The target is a CRM domain-containing protein from Sulfolobaceae.

Target sequence: MYSQEIKDLIKKTRAERADIRIGKYGVTEGMINEIKRRLNEHKVVKVKIGIKEIDDRKEFAKRVAEMVGAKLIEVRGYTFILAKIDSDR

Starting antibody Fv, with VH and VL each numbered sequentially: VH: EVQLVESGGGLVQPGRSLRLSCTASGFTFSKYSISWVRQAPGKGLEWVAEIRYNLFGIHTEYAESVKGRFTISRDDSKSIVYLQMNSLRTEDTALYYCTRMDIKIDPSRLYDIQWMGVWGKGTTVTVSS VL: DIQMTQSPSSVSASVGDRVTITCRASQSVENEVNWYQQKPGKAPKLLIYAASNLQSGVPSRFSGSGSGTDFTLTISSLQPEDFASYFCQQDYSYVDTFGGGTKVEME

Predicted starting complex, target first:
């Protein structure tokens, strides 16, 4: 369950430019670590898929969400939104 | 010391094959992407091929001029990248460098920016009748 | 492929001169242009990454600027060790491309 704060952040984030881009080198250990750090700071992040020829963008986003330990909120075109999982909230 | 050492160059006739090797030392080889760049005598630099690693697997990319004839591969246990060059042409004559792609992620924006940060000395391939 | 048009192809200069080298991309590459120096018989060496960032150990007389399609490498006061060839490289697309190079020679 998301708090009202998280729901409001998702709405705000949906309307903004993506602030994280996964480029042609893809999902490296460094990329995962920086997404985790940003999720801890900001709770909700929007990620742009900058990789060409992705067969299944939803599956790609699910794999990233699993690796960072976050909830996948939505996938729209070449962007997706992750929210920090906050147990006991 | 971070090093890349190319080998396997030589003189071959058109239509023949060669395999180049790039041996890496001084860094965690399996975590880096490696490119081949060539330079014909008296000419500029031409990117040839790249082998990338990330948590989703290994990916390769080729310049159009070599696609279908060259194959890049890696053996992480030996810290070696190979360039298998088939159906060689006279225009493939060049000094072949391997390079390590360095990647930086800007923590404020989370962009990947990259460059060829480590170069070997090259190995010469001459394709001549 | 994105073409990188580098100019001039050569320049004759003296120690102490300001040298400017330009690259133009056939389409926007944002800031993803790197600059390399190559001395005769040696491998290239990175000078500038992402248009304007000076690599560690590179003298501050080297600077880079530009975004989009137009990029510039400047050597503010040429030193004897700066006589070399210089190459720009775009790293925006999946296929990297280099400019044709600029040879900086002693006048």
């Amino acid at each position: 369950m998301y708090s009202q704060e998280i729901k409001d952040l998702i709405k705000k984030t949906r309307a903004e430019r993506a602030d994280i881009r996964i480029g042609k080198y893809g999902v490296t250990e460094g990329m995962i670590n920086e997404i985790k750090r940003r999720l801890n700071e900001h709770k909700v992040v929007k990620v742009k898929i900058g990789i060409k020829e992705i067969d299944d963008r939803k599956e790609f986003a699910k794999r990233v969400a699993e690796m960072v330990g976050a909830k996948l909120i939505e996938v729209r075109g070449y962007t997706f939104i992750l929210a920090k999982i906050d147990s006991d909230r | 010391e971070v090093q890349l050492v190319e080998s396997g160059g030589g003189l071959v006739q058109p239509g023949r094959s060669l395999r180049l090797s790039c041996t890496a030392s001084g860094f965690t080889f399996s975590k880096y992407s490696i490119s081949w760049v060539r330079q014909a005598p008296g000419k500029g630099l031409e990117w040839v091929a790249e082998i990338r690693y990330n948590l989703f697997g290994i990916h390769t990319e080729y310049a159009e001029s070599v696609k279908g004839r060259f194959t890049i591969s890696r053996d992480d246990s030996k810290s070696i990248v190979y360039l298998q060059m088939n159906s060689l042409r006279t225009e493939d004559t060049a000094l072949y460098y391997c390079t390590r792609m360095d990647i930086k992620i800007d923590p404020s924006r989370l962009y990947d920016i990259q460059w060829m940060g480590v170069w070997g000395k090259g190995t010469t391939v001459t394709v001549s009748s | 492929d994105i073409q990188m048009t580098q100019s001039p192809s050569s320049v004759s200069a003296s120690v102490g001169d300001r040298v400017t080298i330009t690259c133009r991309a056939s389409q926007s590459v944002e800031n993803e242009v790197n600059w390399y120096q190559q001395k005769p018989g040696k491998a290239p060496k990175l000078l500038i990454y992402a248009a304007s960032n000076l690599q560690s150990g590179v003298p501050s007389r080297f600077s880079g600027s530009g975004s989009g399609t137009d990029f510039t490498l400047t050597i503010s006061s040429l030193q004897p060790e700066d006589f070399a060839s210089y190459f720009c490289q775009q790293d925006y697309s999946y296929v990297d491309t280099f400019g044709g190079g600029t040879k900086v020679e002693m006048e």

Every structure and binding outcome here is a computational prediction, and none comes from an assay.

## Round 1: VH 105 and VL 96

Were the binder to take on I to F at VH position 105 and D to N at VL position 96, the predicted result would be better binding. In CDR-H3, the phenylalanine lies against target G30, M31 and E34, as the isoleucine did, but offers that helix a broader face. In CDR-L3, a salt bridge to target K24 becomes a hydrogen bond. The ring may be what helps, but we can't separate the two mutations. Both go forward, and this design becomes the parent, our best so far.

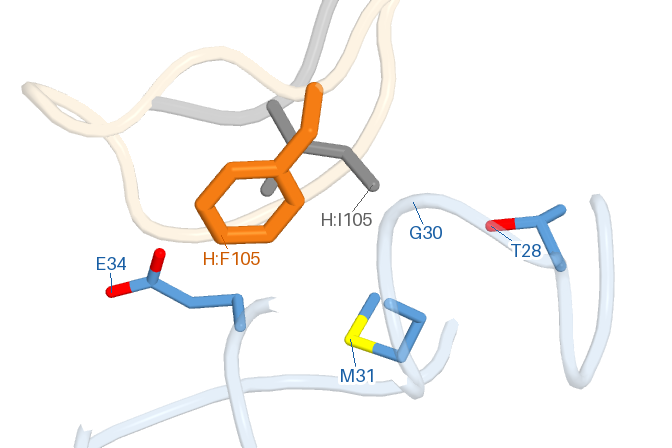
I to F at VH position 105, with the old side chain gray, the new one orange, and target T28, G30, M31 and E34 blue. Throughout, dashed lines are the polar contacts of just the one model drawn; the text goes by what most predictions agree on, which may be fewer bonds.

## Round 2: VH 56 and VL 94

Take F to L at VH position 56 with Y to M at VL position 94, and the predicted effect on affinity is strongly detrimental. VH F56, in CDR-H2, rests in a largely hydrophobic patch formed by target V27, F60, R63, V64 and M67. Leucine falls short of V64. In CDR-L3, methionine still touches target K24 but gives up the tyrosine's contact with target K52, including a hydrogen bond to its backbone. Either loss could matter, and we keep the parent.

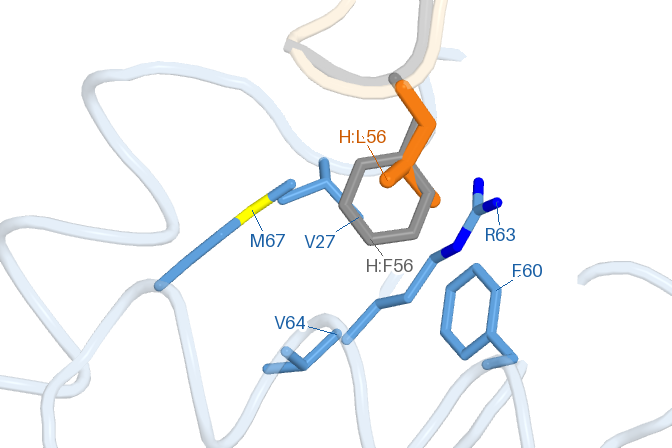
F to L at VH position 56, beside target V27, F60, R63, V64 and M67.

## Round 3: VH 56

Honestly, the mutant with F to V at VH position 56 looks like a big step backward in the predictions. Valine holds on to target V27 and M67 but loses F60, R63 and V64. Since this mutation comes alone, we can infer that being hydrophobic isn't enough here: the side chain seems to need the reach to cover that helix. The parent stays.

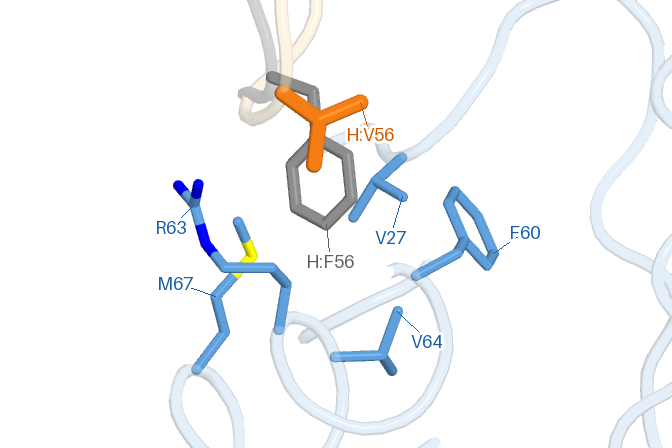
F to V at VH position 56, with target V27, F60, R63, V64 and M67.

## Round 4: VH 55 and 56

With L to S at VH position 55 and F to W at VH position 56, predicted binding is down against the parent. VH L55 makes a main-chain hydrogen bond with target V27 and nestles against V27, T28, E29, I32 and M67. Serine only grazes V27. The tryptophan keeps target V27 and F60 but trades the rest of its patch for I54. Lost packing, excess bulk or both may displace the loop, and neither mutation is kept.

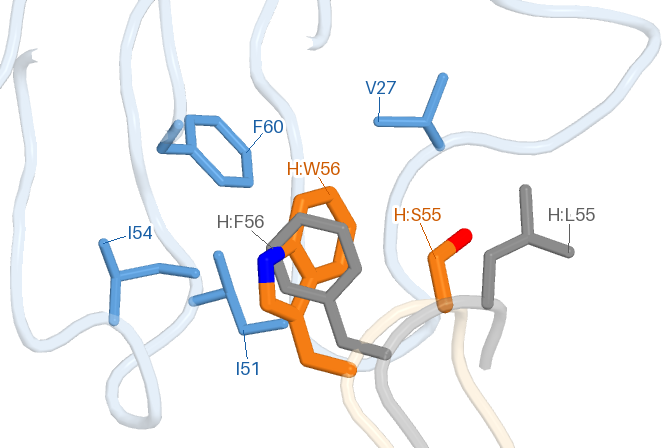
L to S at VH position 55 and F to W at VH position 56, with the old binder overlaid on the new pose near target V27, I51, I54 and F60.

## Round 5: VH 101 and VL 96

Were we to make M to I at VH position 101 and N to D at VL position 96, we would expect improved binding. The parent's methionine, in CDR-H3, has no consistent target contact, whereas the stiffer, branched isoleucine meets target Y25. VH S33 and E50 also return to that ring. Meanwhile, the aspartate restores the starting salt bridge to target K24. Packing and charge pairing are both plausible contributors, and both mutations enter the new parent.

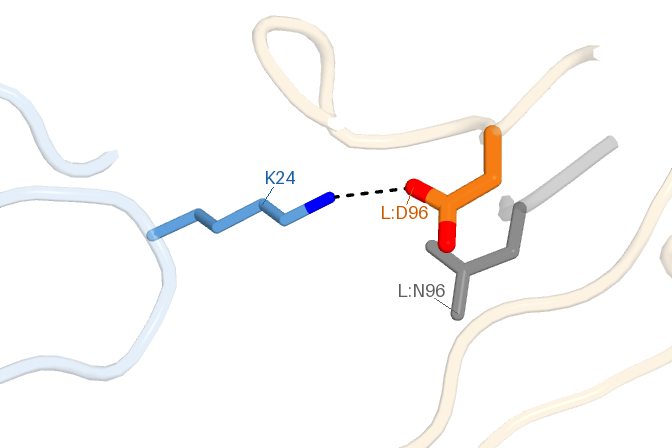
N to D at VL position 96, next to target K24.

## Round 6: VH 114 and VL 94

For Q to M at VH position 114 with Y to K at VL position 94, the computed effect on affinity is detrimental. In CDR-H3, methionine touches target Y25 just as glutamine did. The lysine gains a salt bridge to target E53 but sacrifices the tyrosine's contacts with target K24, I51 and K52, and VH E61 loses its own bridge to K52. That looks like a poor exchange, though the methionine may share the blame. We stay with the parent.

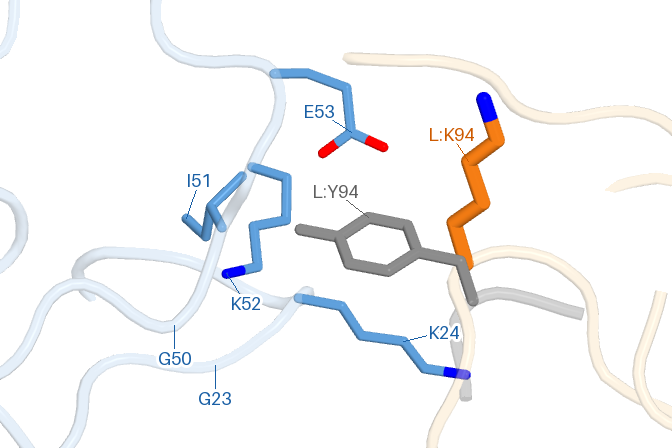
Y to K at VL position 94, among target G23, K24, G50, I51, K52 and E53.

## Round 7: VH 105

Frankly, the mutant with F to K at VH position 105 is modelled as a major setback. You might expect lysine to pair with target E34, and it does touch E34 and G30, but no salt bridge appears. It also loses the ring's contact with target M31. This spot apparently prefers a nonpolar surface despite the nearby acid, so phenylalanine stays.

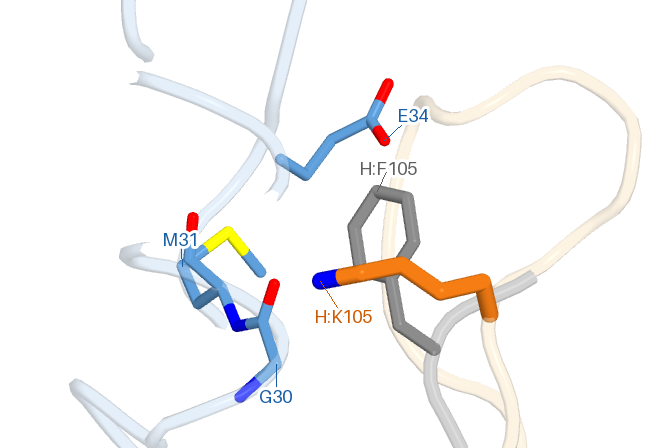
F to K at VH position 105, facing target G30, M31 and E34.

## Round 8: VH 50

Put E to I at VH position 50 on the binder, and predicted binding is about flat against the parent. This CDR-H2 glutamate touches target Y25 and hydrogen bonds to it, while isoleucine keeps only the packing. Elsewhere, VL E30 and E32 gain salt bridges to target R21 and K24 respectively, and VL S93 loses a hydrogen bond to K24. Either the bond to Y25 is worth little or these shifts offset it. The parent is unchanged.

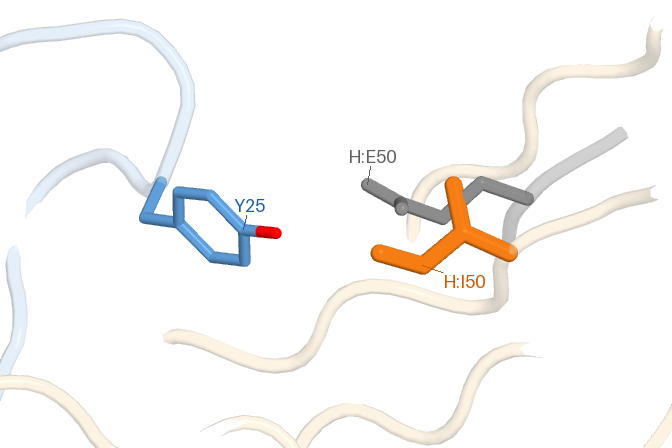
E to I at VH position 50, alongside target Y25.

## Round 9: VH 33 and 56

If the binder took on S to F at VH position 33 and F to Y at VH position 56, the predicted result would be a large loss of binding. Position 33, in CDR-H1, touches target Y25 either way. The new tyrosine, though, leaves most of the hydrophobic patch and sits by target I54 and F60, and VH N54 loses its hydrogen bond to the Y25 backbone. Perhaps the hydroxyl resists burial, or the ring at 33 crowds the site. We carry neither forward.

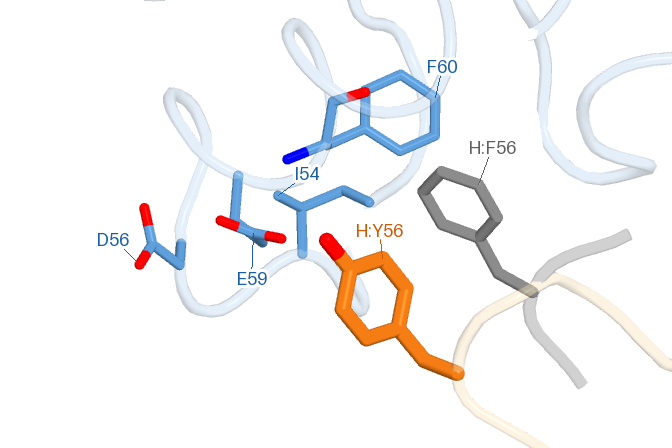
F to Y at VH position 56, with the old binder overlaid on the new pose near target I54, D56, E59 and F60.

## Round 10: VH 54 and 56

Combine N to T at VH position 54 with F to L at VH position 56, and the expected effect on affinity is unfavorable. Threonine stays beside target Y25 and G26 but lacks the asparagine's bond to the Y25 backbone and its contact with V27. Leucine again misses target V64. Both mutations plausibly loosen CDR-H2, so the parent stands.

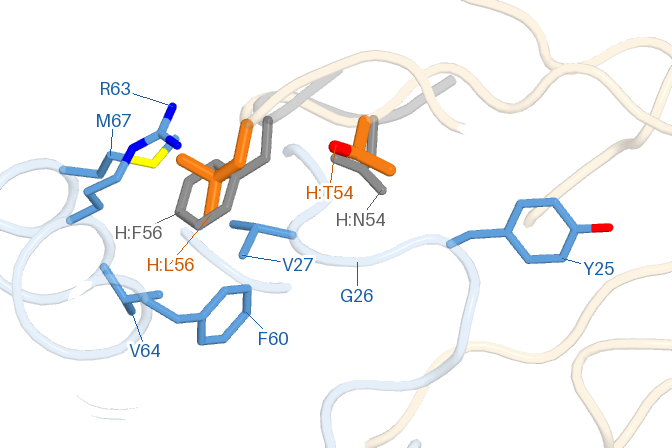
N to T at VH position 54 and F to L at VH position 56, with target Y25, G26, V27, F60, R63, V64 and M67.

## Round 11: VL 32

Honestly, the mutant with E to Y at VL position 32 looks like an improvement in predicted binding. This CDR-L1 position swaps a salt bridge with target R21 for a hydrogen bond, and neighboring VL E30 takes over the bridge. So the arginine keeps a charged partner and adds a polar one, which may outweigh the bonds that VH E61 and VL Y94 lose to target K52. This becomes the parent.

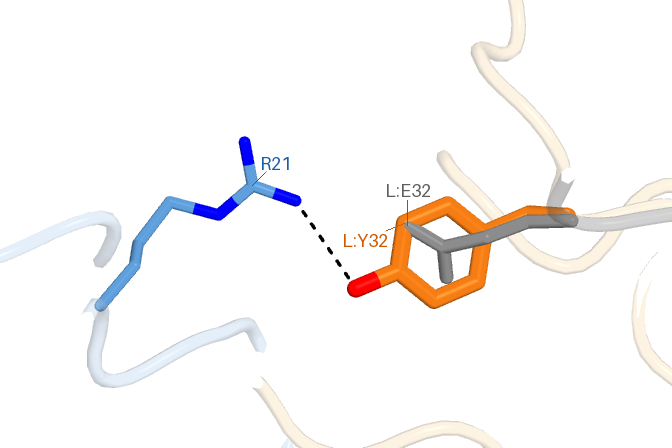
E to Y at VL position 32, beside target R21.

## Round 12: VH 110

With L to G at VH position 110, computed binding is up on the parent. Glycine gives up the leucine's contact with target D19 but preserves the main-chain hydrogen bond to target R21. Nearby, the backbone of VH P107 picks up a hydrogen bond to target R38. Glycine's flexibility may let CDR-H3 settle more comfortably, and we carry it forward.

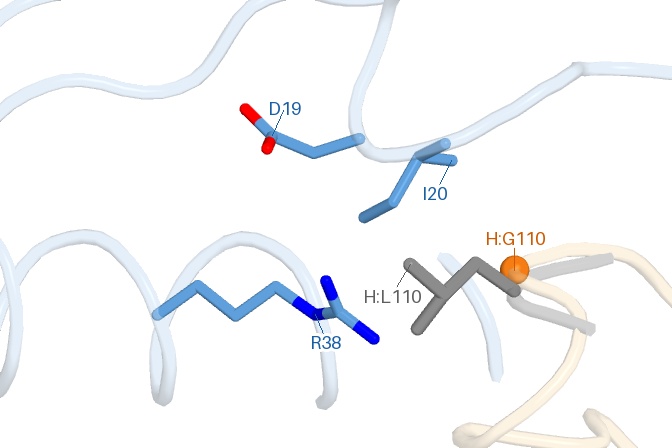
L to G at VH position 110, near target D19, I20 and R38.

## Round 13: VH 52 and 56

Were we to introduce R to P at VH position 52 and F to L at VH position 56, predicted binding would fall sharply. The CDR-H2 arginine lies along target K24 and Y25, despite sharing the lysine's charge, while proline makes no lasting contact. Leucine gains a main-chain hydrogen bond to target V27 but loses R63 and V64. Proline may also distort the loop, since VH N54 lets go of the target Y25 backbone. We keep the parent.

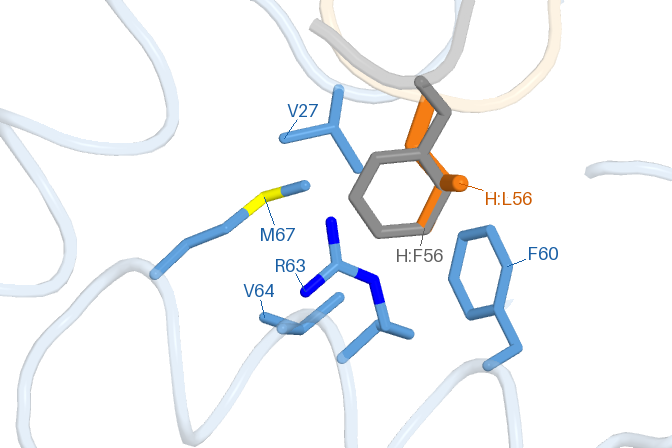
F to L at VH position 56, shown with target V27, F60, R63, V64 and M67.

## Round 14: VH 52 and 55

For R to E at VH position 52 with L to K at VH position 55, the predicted effect on affinity is severely detrimental. In principle, glutamate could relieve the arginine's repulsion with target K24, while lysine puts a charge where leucine meets the target's nonpolar V27, I32 and M67. But this variant can't be placed reliably on the target, so contacts can't explain the result. Neither mutation is retained.

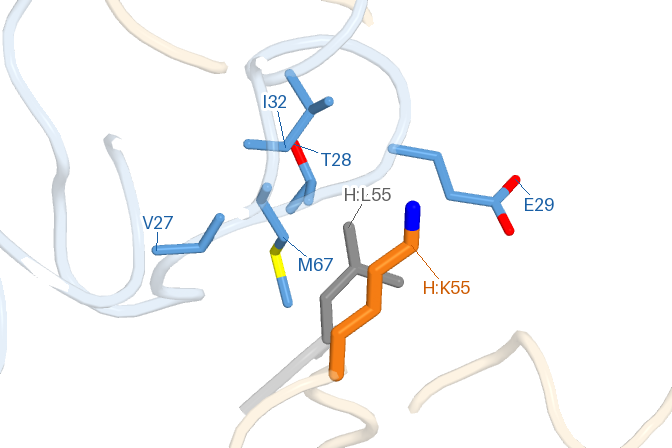
L to K at VH position 55, with the variant overlaid on the parent's pose near target V27, T28, E29, I32 and M67.

## Round 15: VH 111

Frankly, the mutant with Y to L at VH position 111 looks like a step backward in modelled binding. Both side chains touch target R21 from CDR-H3, but with leucine, VL Y32 loses its hydrogen bond to that arginine. The flat ring may help hold R21 in position, and the tyrosine stays.

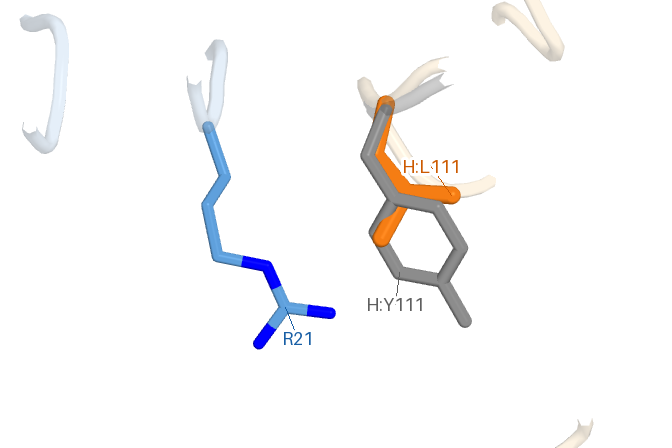
Y to L at VH position 111, against target R21.

## What the predictions favor

Our best design is the one from round 12: VH: EVQLVESGGGLVQPGRSLRLSCTASGFTFSKYSISWVRQAPGKGLEWVAEIRYNLFGIHTEYAESVKGRFTISRDDSKSIVYLQMNSLRTEDTALYYCTRIDIKFDPSRGYDIQWMGVWGKGTTVTVSS VL: DIQMTQSPSSVSASVGDRVTITCRASQSVENYVNWYQQKPGKAPKLLIYAASNLQSGVPSRFSGSGSGTDFTLTISSLQPEDFASYFCQQDYSYVDTFGGGTKVEME

It is predicted to bind far better than the start, with a confidently modelled interface. In VH it carries M to I at position 101, I to F at position 105 and L to G at position 110. In VL it carries E to Y at position 32.

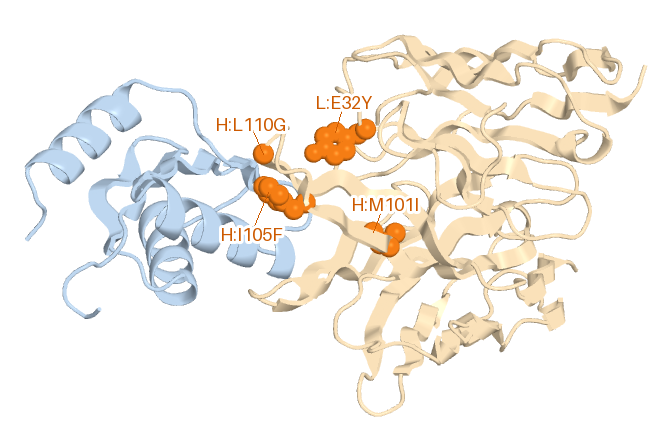
The whole final complex, with the target pale blue, the binder pale orange, and side chains that differ from the start as orange spheres.

So what does this target want? At its hydrophobic patch around V27, F60 and M67, the predictions favor phenylalanine at VH 56, supported by leucine at VH 55 and a hydrogen-bonding asparagine at VH 54. Every variant that replaces VH F56 fares worse, although only valine is tested alone. They also favor a broad nonpolar side chain at VH 105, against target M31.

Around target R21, the preferred arrangement is tyrosine at VH 111 and VL 32, an acid at VL 30, and glycine at VH 110 bonding through its backbone. For target K24 and Y25, the best design supplies VL Y94 and D96 and VH R52 and I101, though the evidence for these comes from paired mutations. VH 50 tolerates either glutamate or isoleucine.

Above all, the predictions argue against a small side chain at VH 56, a lysine at VH 105 and the loss of the ring at VH 111. More tentatively, they discourage polar or charged residues at VH 55 and replacing the tyrosine at VL 94.